# Reshaping a nanobody interface against MazF

The target was a bacterial protein annotated as the MazE/MazF transcriptional modulator, or possibly one domain of it.

Target sequence: MSLPYHPKQGAIVICDFKGFVPPEMVKRRPAVIVSPRMRKREGLCTIVPLSTTPPKDIEAYHYKLFIDPVLPEPYNAEFHWVKADMVYTVSLDRLYLPFCGKDQGKRMYDKRIISRDDLVNIQQCILAGLGINA

Starting nanobody (VHH): QVQLVESGGGLVRPGGSLRLSCAASGSLLSNFVVGWYRQAPGKQRELVARIFPLGGTDYADSVKGRFTISRDNAKNAVYLQMNSLKPEDTAVYYCNAIKVGPSGEKYWGQGTQVTVSS

Co-folded model of the target and the binder:
């Protein structure tokens, strides 16, 4: 079920990129919310996707994110590469929390927020990917 | 046209400290992501630490809390303070600079040897 409201900046979500065109992302992938909630912008979030595939060469816009405890399957790797050169603004209808299974019949979800240090470093990588050196 | 010169390597006992310097000529490092990489014999080169133009820093898990990267724009230099050194830190350390912008130009220093040994 998609998110009913803008998650906090730094939240880890699952984004369904169905309908995008290669070489864009086209499958479900974990992603980090990098925009804050903005009062005048409803229904949209800006995200960067995660991948477990290491880059051949580390570029200024690559960031290795440690995720412990791991996300639920199938996203259960300890390290994910943040693809900060792939900035997407997407509808909330594409976004889901990672499902953690049931506790006493109740559906449970991963609601974690990455650390402030990780968020700042991801933001620096986004600026590098945009060619901004301020 | 950018030249990077590392210094400050040497032989140190376990638990000791060293400070590496990377001085640049030919351009100002303020517009670069500057990093330290290391390569031990028979191993792949690995990122140790990097510093972004806006001051963000990124460290390998193996060095967090022991190493600190810093930038001095007035001296056009980047430093790596290495504390609590272990034999596993033994490697050639390379300064790397990646210019932020469309070209993505990369520059490497010649390397400085760090040896941590009894």

Residues are numbered sequentially along each chain, without an antibody numbering scheme. All structures and binding effects described here were computed, not measured.

The starting design sat across a target helix (N121 to A128), the tail after it (G131 to A134), and a loop running into a strand (I58 to K64). In the binder's CDR2, F52 lay against target Q124 and C125, while P53 and L54 reached the tail. Binder R50 hydrogen-bonded to the backbone of target H62, the backbone of binder T57 bonded to target N121, and binder D58 rested on target Y63. V33 in CDR1 met target A60. In CDR3, V100 covered target A128, G131 and N133, and K106 formed a salt bridge with target E59.

Each round changed the current lead, meaning the best design so far, and was judged against it.

## Round 1: G101S

With G101S in CDR3, predicted binding was reduced. The glycine had only grazed target G131, and the serine variant could not be placed reliably on the target. Serine restricts the backbone more than glycine does, but so faint a contact did not explain the result. The starting design remained the current lead.

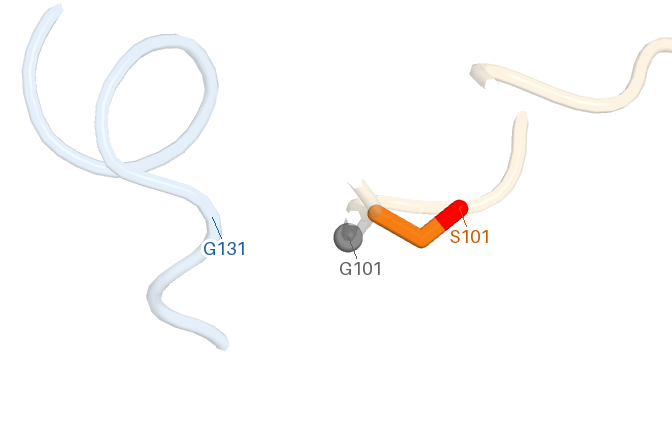
G101S is shown near target G131, with the old side chain in gray, the new one in orange and the target in blue. Dashes in these pictures mark polar contacts in a single prediction; a bond that most other predictions lack is treated as absent in the text.

## Round 2: R50Y and L54R

The CDR2 changes R50Y and L54R were predicted to diminish binding. R50 had bonded to the backbone of target H62, and L54 had rested against target Q124 and A134. The variant had no dependable docked position. Tyrosine lacks arginine's charge and flexible reach, while arginine at 54 put a charge where a nonpolar group had been. Either could have been responsible, and neither was kept.

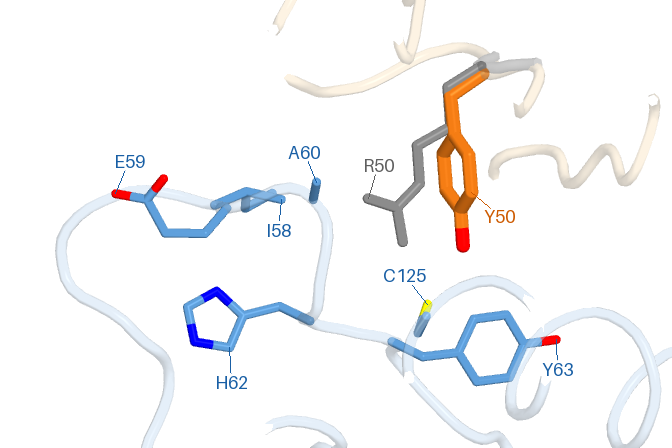
R50Y is overlaid on the earlier design's pose, near target I58, E59, A60, H62 and Y63.

## Round 3: R50L and G101D

Pairing R50L with G101D came out behind in the prediction. Leucine's side chain cannot donate the hydrogen bond that R50 had made to target H62, and aspartate added a charge beside target G131. The variant's placement was too uncertain to show new contacts, and the two effects could not be separated. Both changes were dropped.

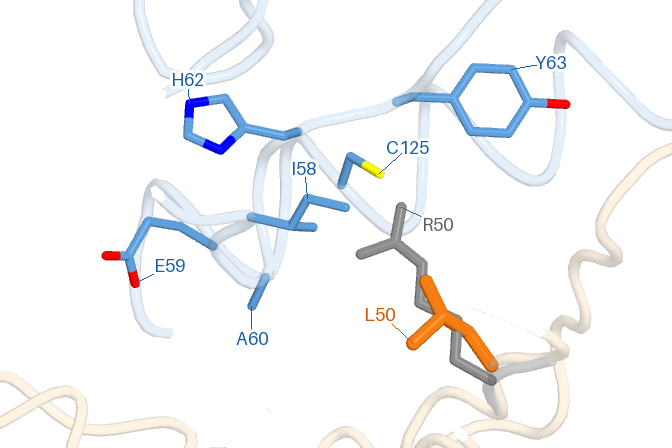
R50L is laid onto the earlier design's pose, beside target I58, E59, A60, H62 and Y63.

## Round 4: D58W

D58W in CDR2 improved predicted binding. The aspartate had touched only target Y63. Tryptophan lay against both Y63 and K64 and hydrogen-bonded to the K64 backbone. Its broad ring and NH donor probably suited a strand offering an aromatic side chain next to exposed backbone.

Elsewhere, binder Y37 reached target I58 and binder F52 picked up target Y63 and N121, although binder V100 lost touch with target G131. This variant became the current lead.

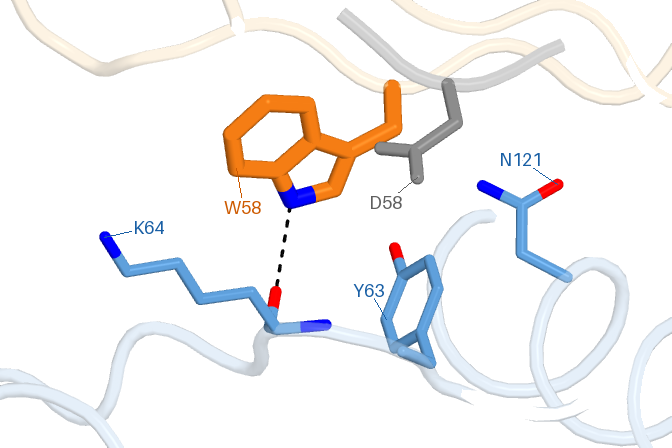
D58W is shown with target Y63, K64 and N121.

## Round 5: G55S and W58Y

Predicted binding was greatly reduced by G55S with W58Y. G55 had just brushed target Q124, while W58 had engaged target Y63 and K64. No convincing complex emerged for the variant. Tyrosine's smaller ring and differently placed donor may not have reproduced tryptophan's fit, or serine may have strained the CDR2 turn. The current lead kept G55 and W58.

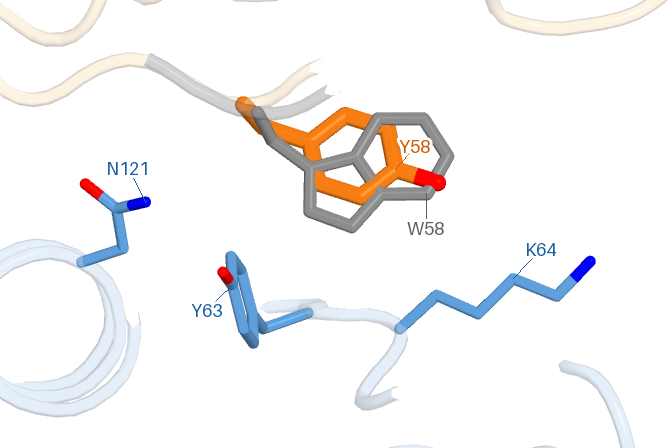
W58Y is shown beside target Y63, K64 and N121.

## Round 6: G101S

G101S, now on the design carrying W58, left predicted binding essentially unchanged. Neither glycine nor serine held a lasting contact with the target, and neighboring binder V100 lost its contact with target N133. The contrast with round 1 suggested that this change depended on the rest of the binder. It was not adopted in this round.

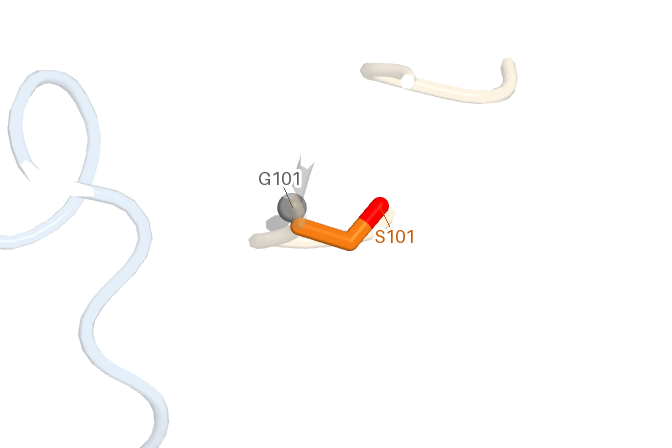
G101S is shown with no target residue close enough to be drawn.

## Round 7: R50W and G56A

Together, R50W and G56A fell far behind in the prediction. In the current lead, R50 bonded to the backbones of target E59 and H62, and G56 skimmed target N121 and Q124. The variant could not be docked with confidence. A rigid indole seemed a poor substitute for arginine's spread of donors, and even a methyl group at 56 might have crowded the helix. Both were discarded.

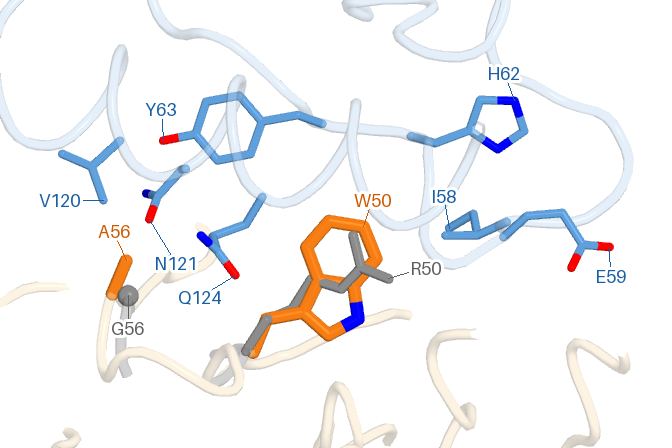
R50W and G56A are shown with target E59, H62, Y63, N121 and Q124.

## Round 8: G56S and V100T

Predicted binding was reduced when G56S accompanied V100T. S56 formed a hydrogen bond to target N121, which glycine had only approached. T100 kept valine's contact with target A128 but lost the one with N133, and binder F52 came away from target Y63. The new bond apparently did not repay these losses, though neither change could be blamed alone. The current lead stood.

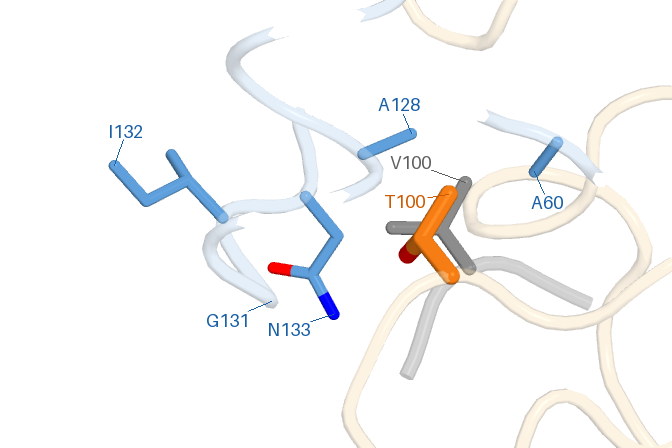
V100T is shown near target A128, G131, I132 and N133.

## Round 9: F52R and G101S

F52R with G101S was predicted to boost binding greatly. Phenylalanine had lain against target Y63, N121, Q124 and C125. Arginine retained the Q124 and C125 contacts, added one with A134, and hydrogen-bonded to the backbones of A60 and A134. Its long stem could rest on the helix while its charged tip linked the target's loop and tail.

Binder P53 also settled against target N133 and A134, and the backbone of binder G56 bonded to target Q124. S101 still had no persistent contact. The contacts therefore pointed to R52, although it was not tested alone. Both changes entered the current lead.

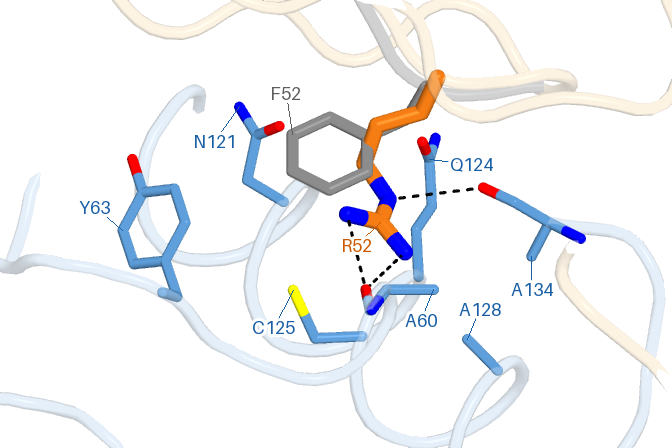
F52R is shown with target A60, Y63, N121, Q124, C125 and A134.

## Round 10: N31P and V100T

The combination of N31P in CDR1 and V100T in CDR3 came out ahead in the prediction. Proline replaced asparagine's hydrogen bond to target N133 with a packing contact. Where valine had simply rested on target A128 and N133, threonine bonded to the A128 backbone and used its own backbone to bond to N133. Binder S101 now bonded to the backbone of target G131 and, through its own backbone, to N133. Binder D61 lost its contact with target F66, and binder K106 its bond to the target I58 backbone.

Small hydroxyl side chains plausibly suited the exposed backbone at the helix's end. V100T had made no such bonds in round 8, however, so any benefit seemed to depend on its surroundings. Both changes were carried forward.

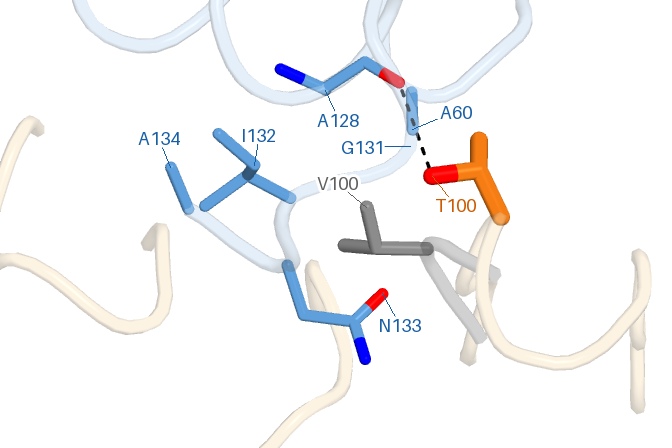
V100T is shown among target A128, G131, I132, N133 and A134.

## Round 11: R50H

On its own, R50H sharply reduced predicted binding. Arginine's bonds to the backbones of target E59 and H62 gave way to histidine lying against target Y63 and bonding to N121. Binder W58 lost its hold on target K64 and binder L47 left target I58, although binder K106 regained its bond to the I58 backbone.

Histidine was probably too short to anchor the target loop. This single change supported a need for arginine's reach and donors, consistent with the earlier variants at 50. R50 was retained.

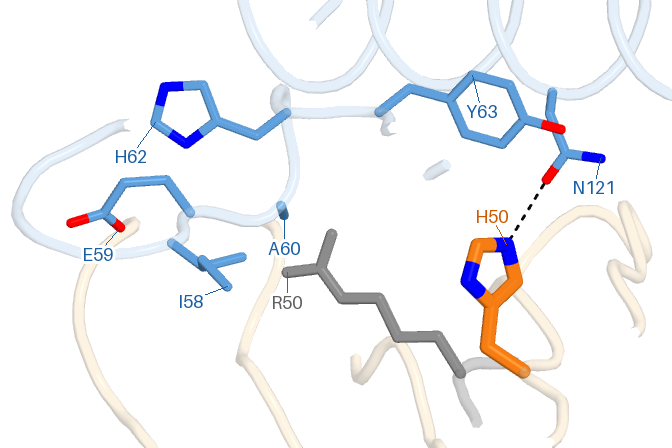
R50H is shown with target E59, H62, Y63 and N121.

## Round 12: R50E and R52Q

R50E with R52Q was predicted to diminish binding severely. The arginines had bonded to the backbone of target E59, H62, A60 and A134, and without them no trustworthy arrangement was found. Glutamate cannot donate those bonds and might have been repelled by target E59, while glutamine is shorter than arginine and uncharged. The current lead kept both arginines.

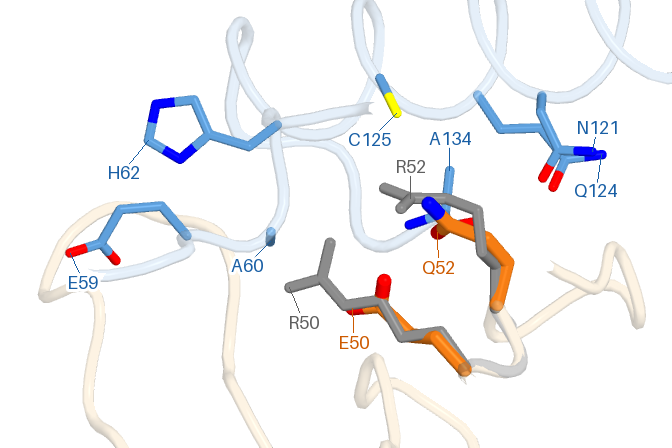
R50E and R52Q are overlaid on the earlier design's pose, near target E59, A60, H62, Q124 and A134.

## Round 13: P53R and G56P

With P53R and G56P, predicted binding was much reduced. P53 had fitted against target N133 and A134, and the G56 backbone had bonded to target Q124. The variant's position on the target was unresolved. Proline at 56 removed a backbone NH and restricted the turn, while arginine at 53 replaced a compact ring with a long, charged chain. Either could have distorted CDR2, and neither was kept.

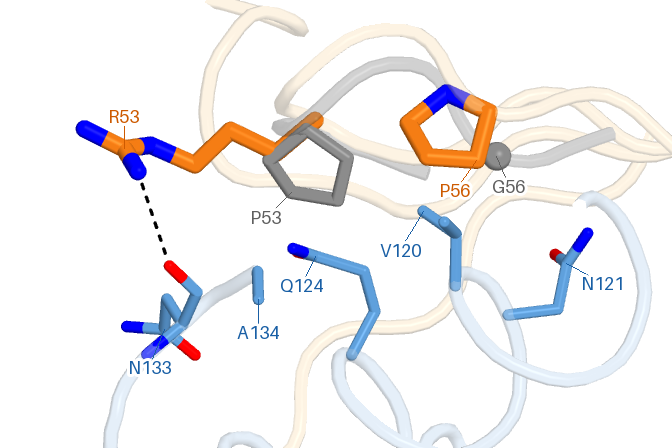
P53R and G56P are shown near target N121, Q124, N133 and A134.

## Round 14: R52D and P53L

The prediction put R52D with P53L far behind the current lead. R52 had spanned target A60 and A134, with P53 beside the tail, and the variant gave no reliable binding geometry. Aspartate lacked both the length and the donors for that span, and leucine may have loosened the turn. Their separate effects were unknown, and both were rejected.

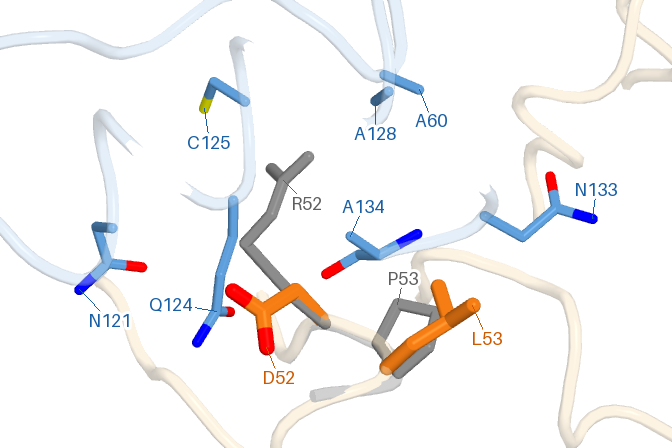
R52D and P53L are laid onto the earlier design's pose, near target A60, Q124, C125, N133 and A134.

## Round 15: W58D and S101G

W58D and S101G, both returns to starting residues, greatly reduced predicted binding. D58 still touched target Y63 but gave up tryptophan's packing and hydrogen bond at K64. G101 kept none of serine's contacts with target G131 and N133. Binder T100 gained packing against target A128 but lost its backbone bond to N133. The result agreed with round 4 on tryptophan's value, though it did not isolate serine's share. The current lead was kept.

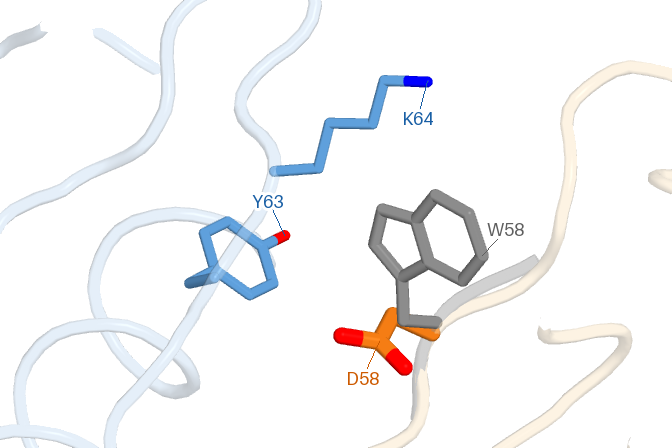
W58D is shown beside target Y63 and K64.

## The resulting design

The best design was the one from round 10, carrying N31P, F52R, D58W, V100T and G101S. It came out far ahead of the start in the prediction, with a confidently modelled interface.

Final nanobody: QVQLVESGGGLVRPGGSLRLSCAASGSLLSPFVVGWYRQAPGKQRELVARIRPLGGTWYADSVKGRFTISRDNAKNAVYLQMNSLKPEDTAVYYCNAIKTSPSGEKYWGQGTQVTVSS

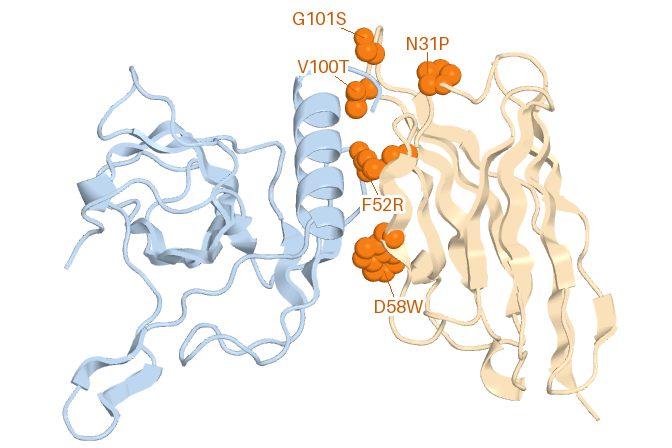
The whole final complex is shown with the target in pale blue, the binder in pale orange and the side chains that differ from the start as orange spheres.

## What this target wants from a binder

The predictions favored side chains that hydrogen-bonded to the target's exposed backbone. Long, positive donors suited binder positions 50 and 52, with R50 holding target E59 and H62 and R52 linking target A60 to A134. At binder position 58, tryptophan supplied both a broad surface for target Y63 and K64 and a donor for the K64 backbone. These preferences were tested singly at 50 and 58, and only in pairs at 52.

Along the target's helix end and tail, the favored design used small hydroxyl side chains at binder positions 100 and 101, with P31 against target N133. Their value appeared to depend on context. The design also retained a compact CDR2 turn of P53, L54, G55 and G56, and the salt bridge from binder K106 to target E59.

The predictions argued against replacing R50, putting shorter or acidic residues at 52, or shrinking W58. Variants that altered the CDR2 turn also fell behind, though each carried more than one change. A new hydrogen bond was not enough when established contacts were lost with it.